# Editing a minibinder against an HTH cro/C1-type domain protein

The starting design was a helical minibinder of 81 residues, set against an HTH cro/C1-type domain-containing protein from Eubacteriales. All structures and outcomes here were computed with a model, and none was measured.

Target: MQYKRIRELREEQHLTQRQIAELLQISRSSYSNYERGTTDIPLVVICGLADIHHTSLDYLAGLTDRRIPQGQKQ

Starting design: MSLREVLSDEAFWEEIERLFEEDDVEGLKRLFKEFFREYGEELGFSYPVLSEFLDKPDPELVMENAAFIYRMLKRERERLQ

The two are predicted to dock like this:
């Protein structure tokens, strides 16, 4: 299933796909595929996104509505 | 058994490293699923999210995810010292 919160958070922060791919040290095309759900996201990438957006894996996966975890790193 | 005790147990680490040396994808999936079922909440993971990443259809991706988990657990071991 698609991690649709990653697009929402990127757009909220006014980042292009190129900009966030650079932060993750991956290609823009790989990032685009992850965001569209055409390619499975590696765990390292989704954890990187949680760090960039200061959120949890559970939030990104849609398993919780609690956006900001207290002092945890995923 | 506590998270601290498991991460201090050399047998736990030796088993993980043996599974990587053997490219035992199914063994790594089983070991990490059992570990996170018991300790995932304490580490800030829900079991369903982690299980999804270990159940990806591409075994090379599963091994990549397992390697990331291994590095993360090593950092947690050092943090608890």

The binder sat on the target mainly through helices 4 and 5. On helix 4, Val49 lay against the target's Leu57, Asp58 and Leu63, Phe53 covered its Tyr3, Pro42, Leu43 and Ile46, and Glu52 hydrogen-bonded to its Tyr3. On helix 5, Leu61, Asn65, Phe68 and Ile69 lined the target's surface around Pro42 and Leu43. From the binder's loops, Phe45 touched the target's Leu57, Ser46 hydrogen-bonded to its Asp58, and Lys56 formed a salt bridge with its Asp40.

Each candidate was made by editing the binder from the running best, and was compared with that design.

## Phenylalanine 45 to isoleucine

Changing phenylalanine 45 to isoleucine was favored by the calculation, and the candidate became the running best. Both side chains rested on the target's Leu57, so a compact aliphatic group apparently served this loop position at least as well as a ring. The binder's Glu52 also gained a hydrogen bond to the backbone of the target's Met1.

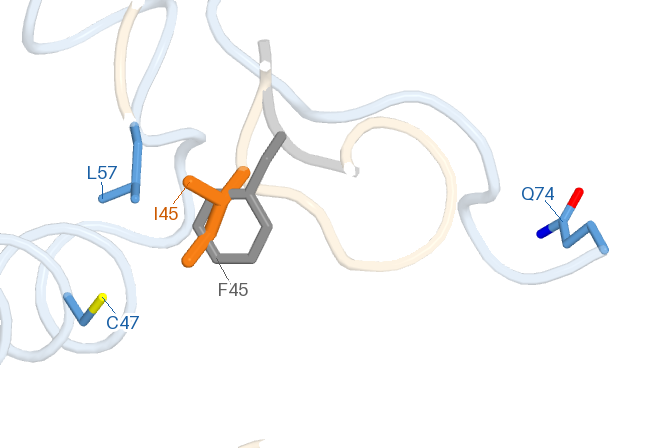
Phenylalanine 45 (gray) to isoleucine (orange), with the target's Cys47, Leu57 and Gln74 in blue. The close-ups each come from a single predicted structure, whose polar contacts are dashed; only those that persist from model to model count as bonds in the text.

## Phenylalanine 53 to histidine

Phenylalanine 53 to histidine gave a far poorer predicted binder. Histidine hydrogen-bonded to the target's Tyr3 and Ile41 backbone and still touched its Leu43, but lost Pro42 and Ile46. The new polar bonds probably could not repay the lost cover on this hydrophobic patch.

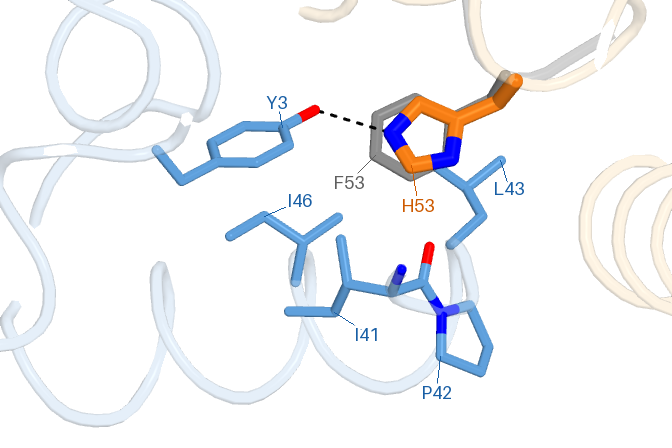
Phenylalanine 53 to histidine, with the target's Tyr3, Ile41, Pro42, Leu43 and Ile46.

## Proline 48 to isoleucine and glutamate 64 to threonine

Together, proline 48 to isoleucine and glutamate 64 to threonine were disfavored. Ile48 met the target's Leu63 as proline had, while Thr64 gave up the glutamate's faint contact with the target's Pro42 and Val44. Elsewhere, Ile45 left the target's Leu57 and Glu52 lost its bond to the target's Met1. This suggested a shift in seating that could not be assigned to either edit.

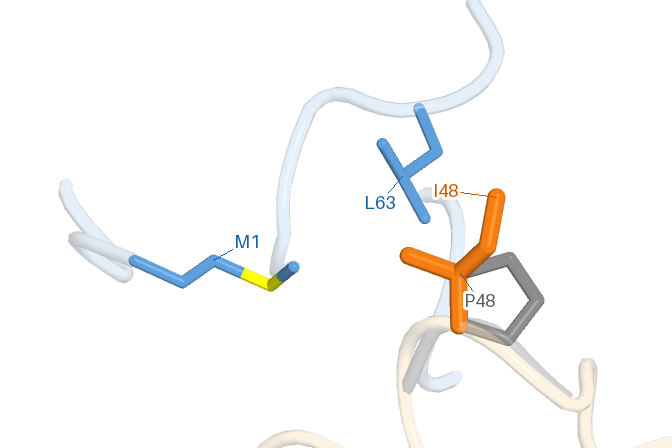
Proline 48 to isoleucine, with the target's Met1 and Leu63.

## Isoleucine 69 to arginine

The calculation strongly disfavored isoleucine 69 to arginine. Isoleucine had leaned on the target's Leu43 from helix 5, whereas the candidate could not be placed reliably. A long, charged side chain was probably ill suited to that nonpolar surface.

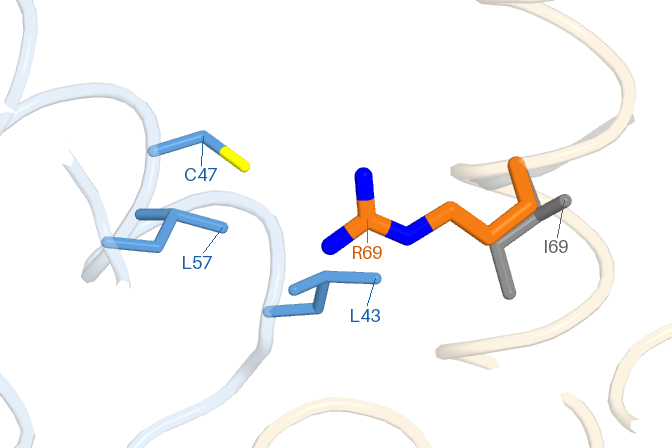
Isoleucine 69 to arginine, laid onto the earlier pose, with the target's Leu43, Cys47 and Leu57.

## Serine 46 to leucine

With serine 46 changed to leucine, the candidate was a much poorer predicted binder. The serine had hydrogen-bonded to the target's Asp58, and leucine merely pressed against it. Covering a carboxylate while removing its partner was the likely cost.

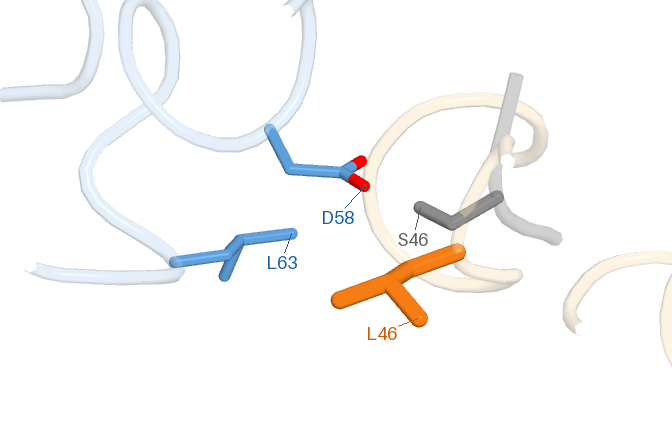
Serine 46 to leucine, with the target's Asp58 and Leu63.

## Isoleucine 45 to methionine and valine 49 to threonine

Isoleucine 45 to methionine, paired with valine 49 to threonine, was heavily disfavored. Met45 kept the target's Leu57 and reached its Leu43. Thr49 also kept Leu57, and hydrogen-bonded to the target's Asp58 where valine had only touched it. These apparent gains did not explain the result, though a hydroxyl among leucines or a more flexible loop residue may have carried a penalty.

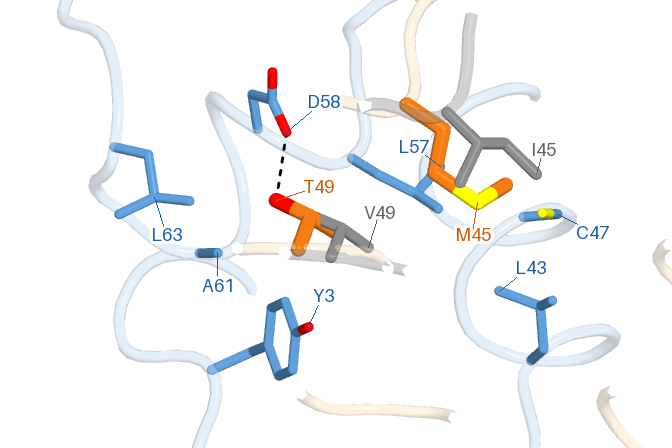
Isoleucine 45 to methionine and valine 49 to threonine, with target residues including Leu43, Leu57 and Asp58.

## Leucine 61 to alanine and glutamate 64 to aspartate

Combining leucine 61 to alanine with glutamate 64 to aspartate produced a far poorer predicted binder. Leu61 had covered the target's Pro42, and Glu64 had only grazed its Pro42 and Val44. With both helix 5 side chains shortened, the model found no dependable placement. Lost hydrophobic bulk at 61 was a plausible cause, but it was not tested alone.

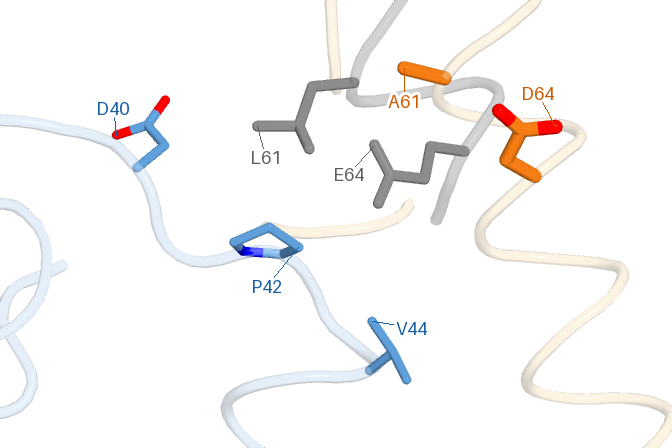
Leucine 61 to alanine and glutamate 64 to aspartate, with the target's Asp40, Pro42 and Val44.

## Leucine 61 to phenylalanine and asparagine 65 to arginine

Leucine 61 to phenylalanine with asparagine 65 to arginine was strongly disfavored. Leu61 had rested on the target's Pro42, while Asn65 had lain against its Leu43 and hydrogen-bonded to that residue's backbone. The candidate's position was uncertain, and either larger side chain might have disturbed this close fit.

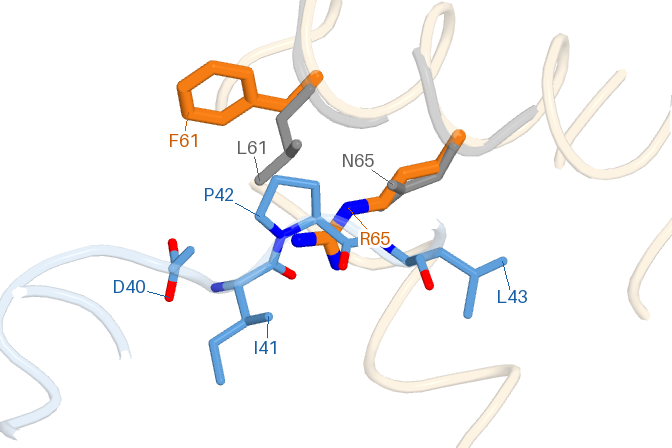
Leucine 61 to phenylalanine and asparagine 65 to arginine, laid onto the earlier pose, with the target's Asp40, Ile41, Pro42 and Leu43.

## Glutamate 52 to serine

A poorer predicted binder came from changing glutamate 52 to serine. Glutamate had hydrogen-bonded to the target's Tyr3 and Met1 backbone, whereas serine simply touched Met1. Removing an acidic group near the target's amino terminus may have been the drawback.

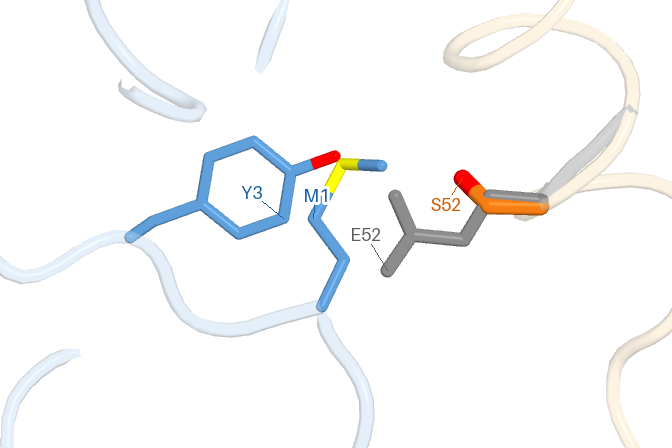
Glutamate 52 to serine, with the target's Met1 and Tyr3.

## Valine 49 to methionine and phenylalanine 53 to methionine

Changing both valine 49 and phenylalanine 53 to methionine was disfavored by a wide margin. The original pair had spanned the target's Leu57 and the patch around its Leu43, and without them no trustworthy complex emerged. Methionine is hydrophobic too, so shape and rigidity probably mattered at one or both positions.

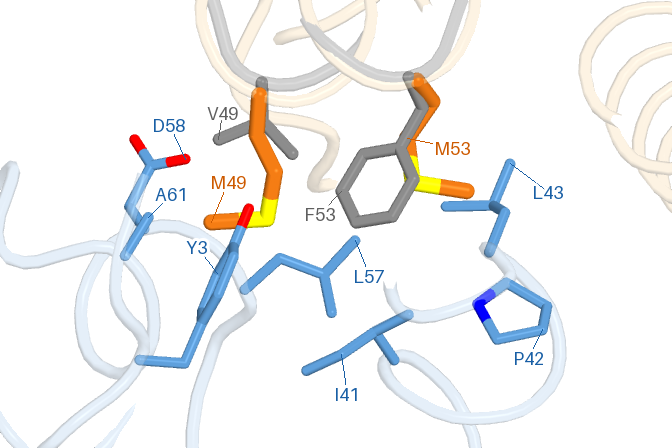
Valine 49 and phenylalanine 53 to methionine, laid onto the earlier pose, with target residues including Tyr3, Leu43 and Leu57.

## Valine 49 to isoleucine

Valine 49 to isoleucine gave a better predicted binder, which took over as the running best. Valine had touched the target's Leu57 and Asp58, while isoleucine kept Leu57, left Asp58 and reached Met1 and Leu63. The extra carbon seemed to improve nonpolar packing while preserving the branched shape.

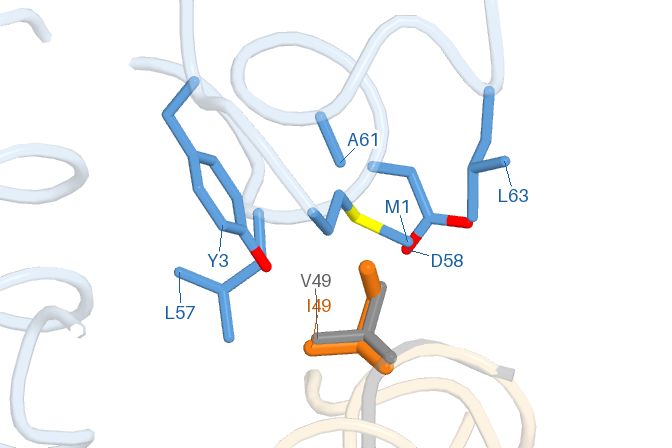
Valine 49 to isoleucine, with the target's Met1, Tyr3, Leu57, Asp58, Ala61 and Leu63.

## Asparagine 65 to methionine

Asparagine 65 to methionine was sharply disfavored, and the model could not seat the candidate with confidence. Methionine has no amide with which to replace the hydrogen bond to the target's Leu43 backbone. That bond likely helped hold helix 5 in place amid otherwise hydrophobic contacts.

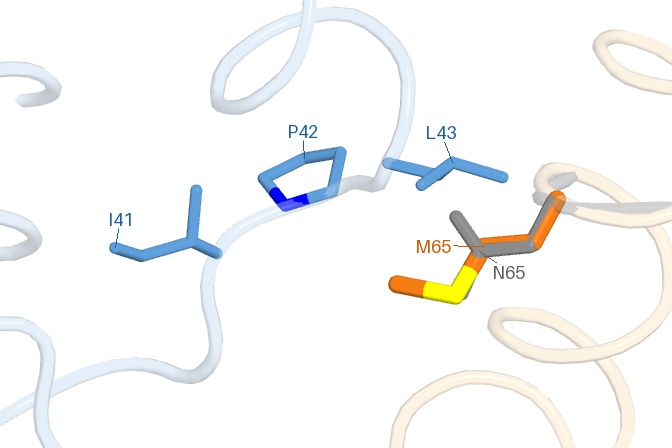
Asparagine 65 to methionine, laid onto the earlier pose, with the target's Ile41, Pro42 and Leu43.

## Proline 48 to tryptophan

The candidate carrying proline 48 to tryptophan was a much poorer predicted binder. Proline had only brushed the target's Leu63, and tryptophan lay more fully against it, so the contacts offered no explanation. Proline may have helped shape the start of helix 4.

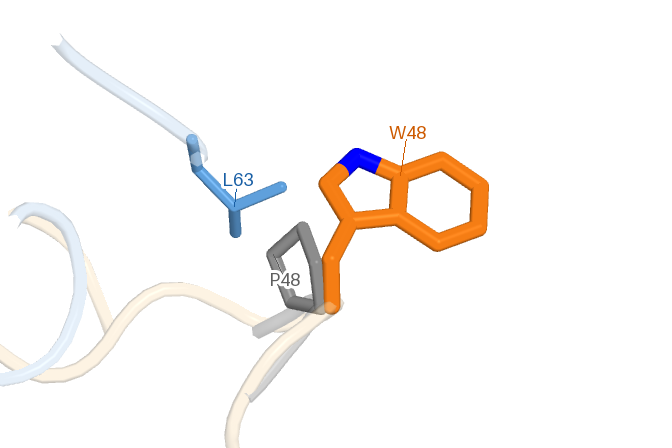
Proline 48 to tryptophan, with the target's Leu63.

## Lysine 56 to glutamate and asparagine 65 to threonine

The calculation strongly disfavored lysine 56 to glutamate together with asparagine 65 to threonine, and left the binder's placement unresolved. Glutamate put a like charge where lysine had formed a salt bridge with the target's Asp40. Threonine may have been too short to bond to the target's Leu43 backbone as asparagine had. Either edit could have been responsible.

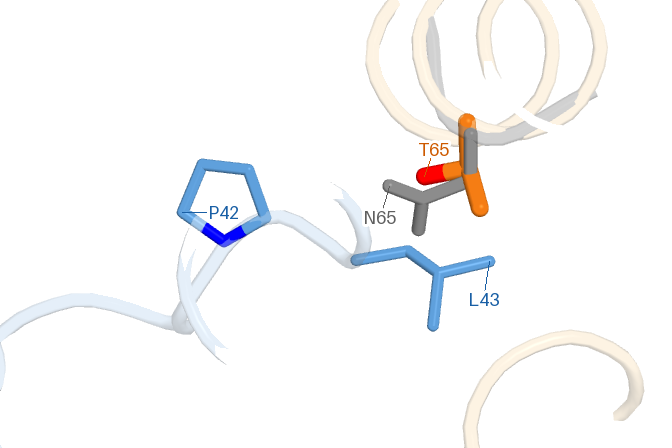
Asparagine 65 to threonine, laid onto the earlier pose, with the target's Pro42 and Leu43.

## Glutamate 42 to arginine and glutamate 52 to aspartate

Glutamate 42 to arginine plus glutamate 52 to aspartate was favored, and both edits entered the running best. Position 42, on the binder's helix 3, traded a glancing contact with the target's Lys73 for one with its Gln72. Asp52 stayed against the target's Met1 but lost the backbone hydrogen bond, and Ile49 gained contact with the target's Tyr3. Unlike serine, aspartate preserved the charge at 52, which may have mattered more than the bond. Neither edit could be credited alone.

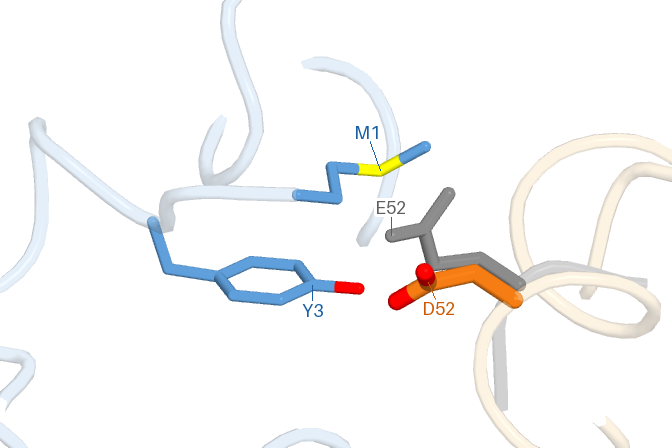
Glutamate 52 to aspartate, with the target's Met1 and Tyr3.

## Glutamate 41 to aspartate and isoleucine 49 to phenylalanine

Glutamate 41 to aspartate with isoleucine 49 to phenylalanine yielded a far poorer predicted binder. Neither acid at 41 made lasting contact with the target. Phe49 kept the target's Leu57 but exchanged its Met1, Tyr3 and Leu63 for Leu43, Ile46 and Ala61. The ring may have been too bulky for the isoleucine's site, although its effect was not isolated.

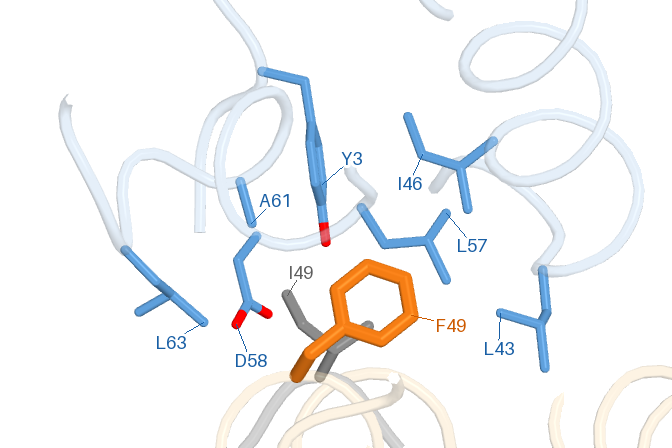
Isoleucine 49 to phenylalanine, with the target's Tyr3, Leu43, Ile46, Leu57, Asp58, Ala61 and Leu63.

## The final design

The overall best carried glutamate 42 to arginine, phenylalanine 45 to isoleucine, valine 49 to isoleucine and glutamate 52 to aspartate. It was a far better predicted binder than the starting design, with a confidently modelled interface.

Final design: MSLREVLSDEAFWEEIERLFEEDDVEGLKRLFKEFFREYGERLGISYPILSDFLDKPDPELVMENAAFIYRMLKRERERLQ

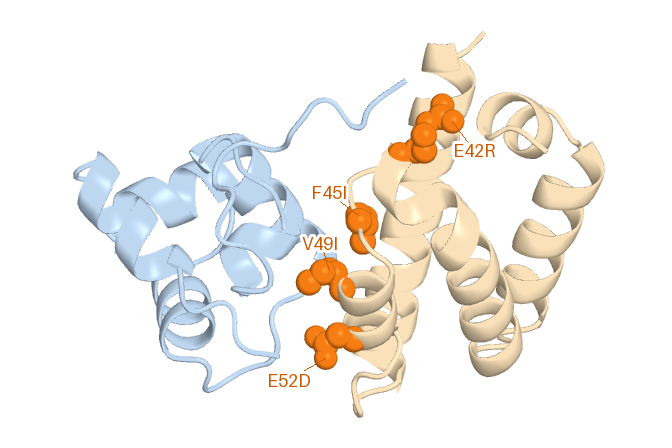
The final complex, with the target in pale blue, the binder in pale orange and the side chains that differ from the start as orange spheres.

## What the predictions favored against this target

The predictions favored closely fitted hydrophobic side chains over two neighboring parts of the target. Around its Leu57, isoleucine was preferred at binder positions 45 and 49. Around its Pro42 and Leu43, the interface rested on the binder's Phe53, Leu61, Ile69 and the never-edited Phe68.

The favored designs also kept specific polar partners: Ser46 for the target's Asp58, Asn65 for its Leu43 backbone and Lys56 for its Asp40. At the binder's edge they retained Pro48 and an acid at 52. The evidence for Lys56, Leu61 and the added Arg42 came only from paired edits.

The calculation argued against polar or charged replacements at 53 and 69, hydrophobic replacements at 46 and 65, and extra bulk at 48 and possibly 49. A new hydrogen bond or a larger contact did not by itself make a better predicted binder.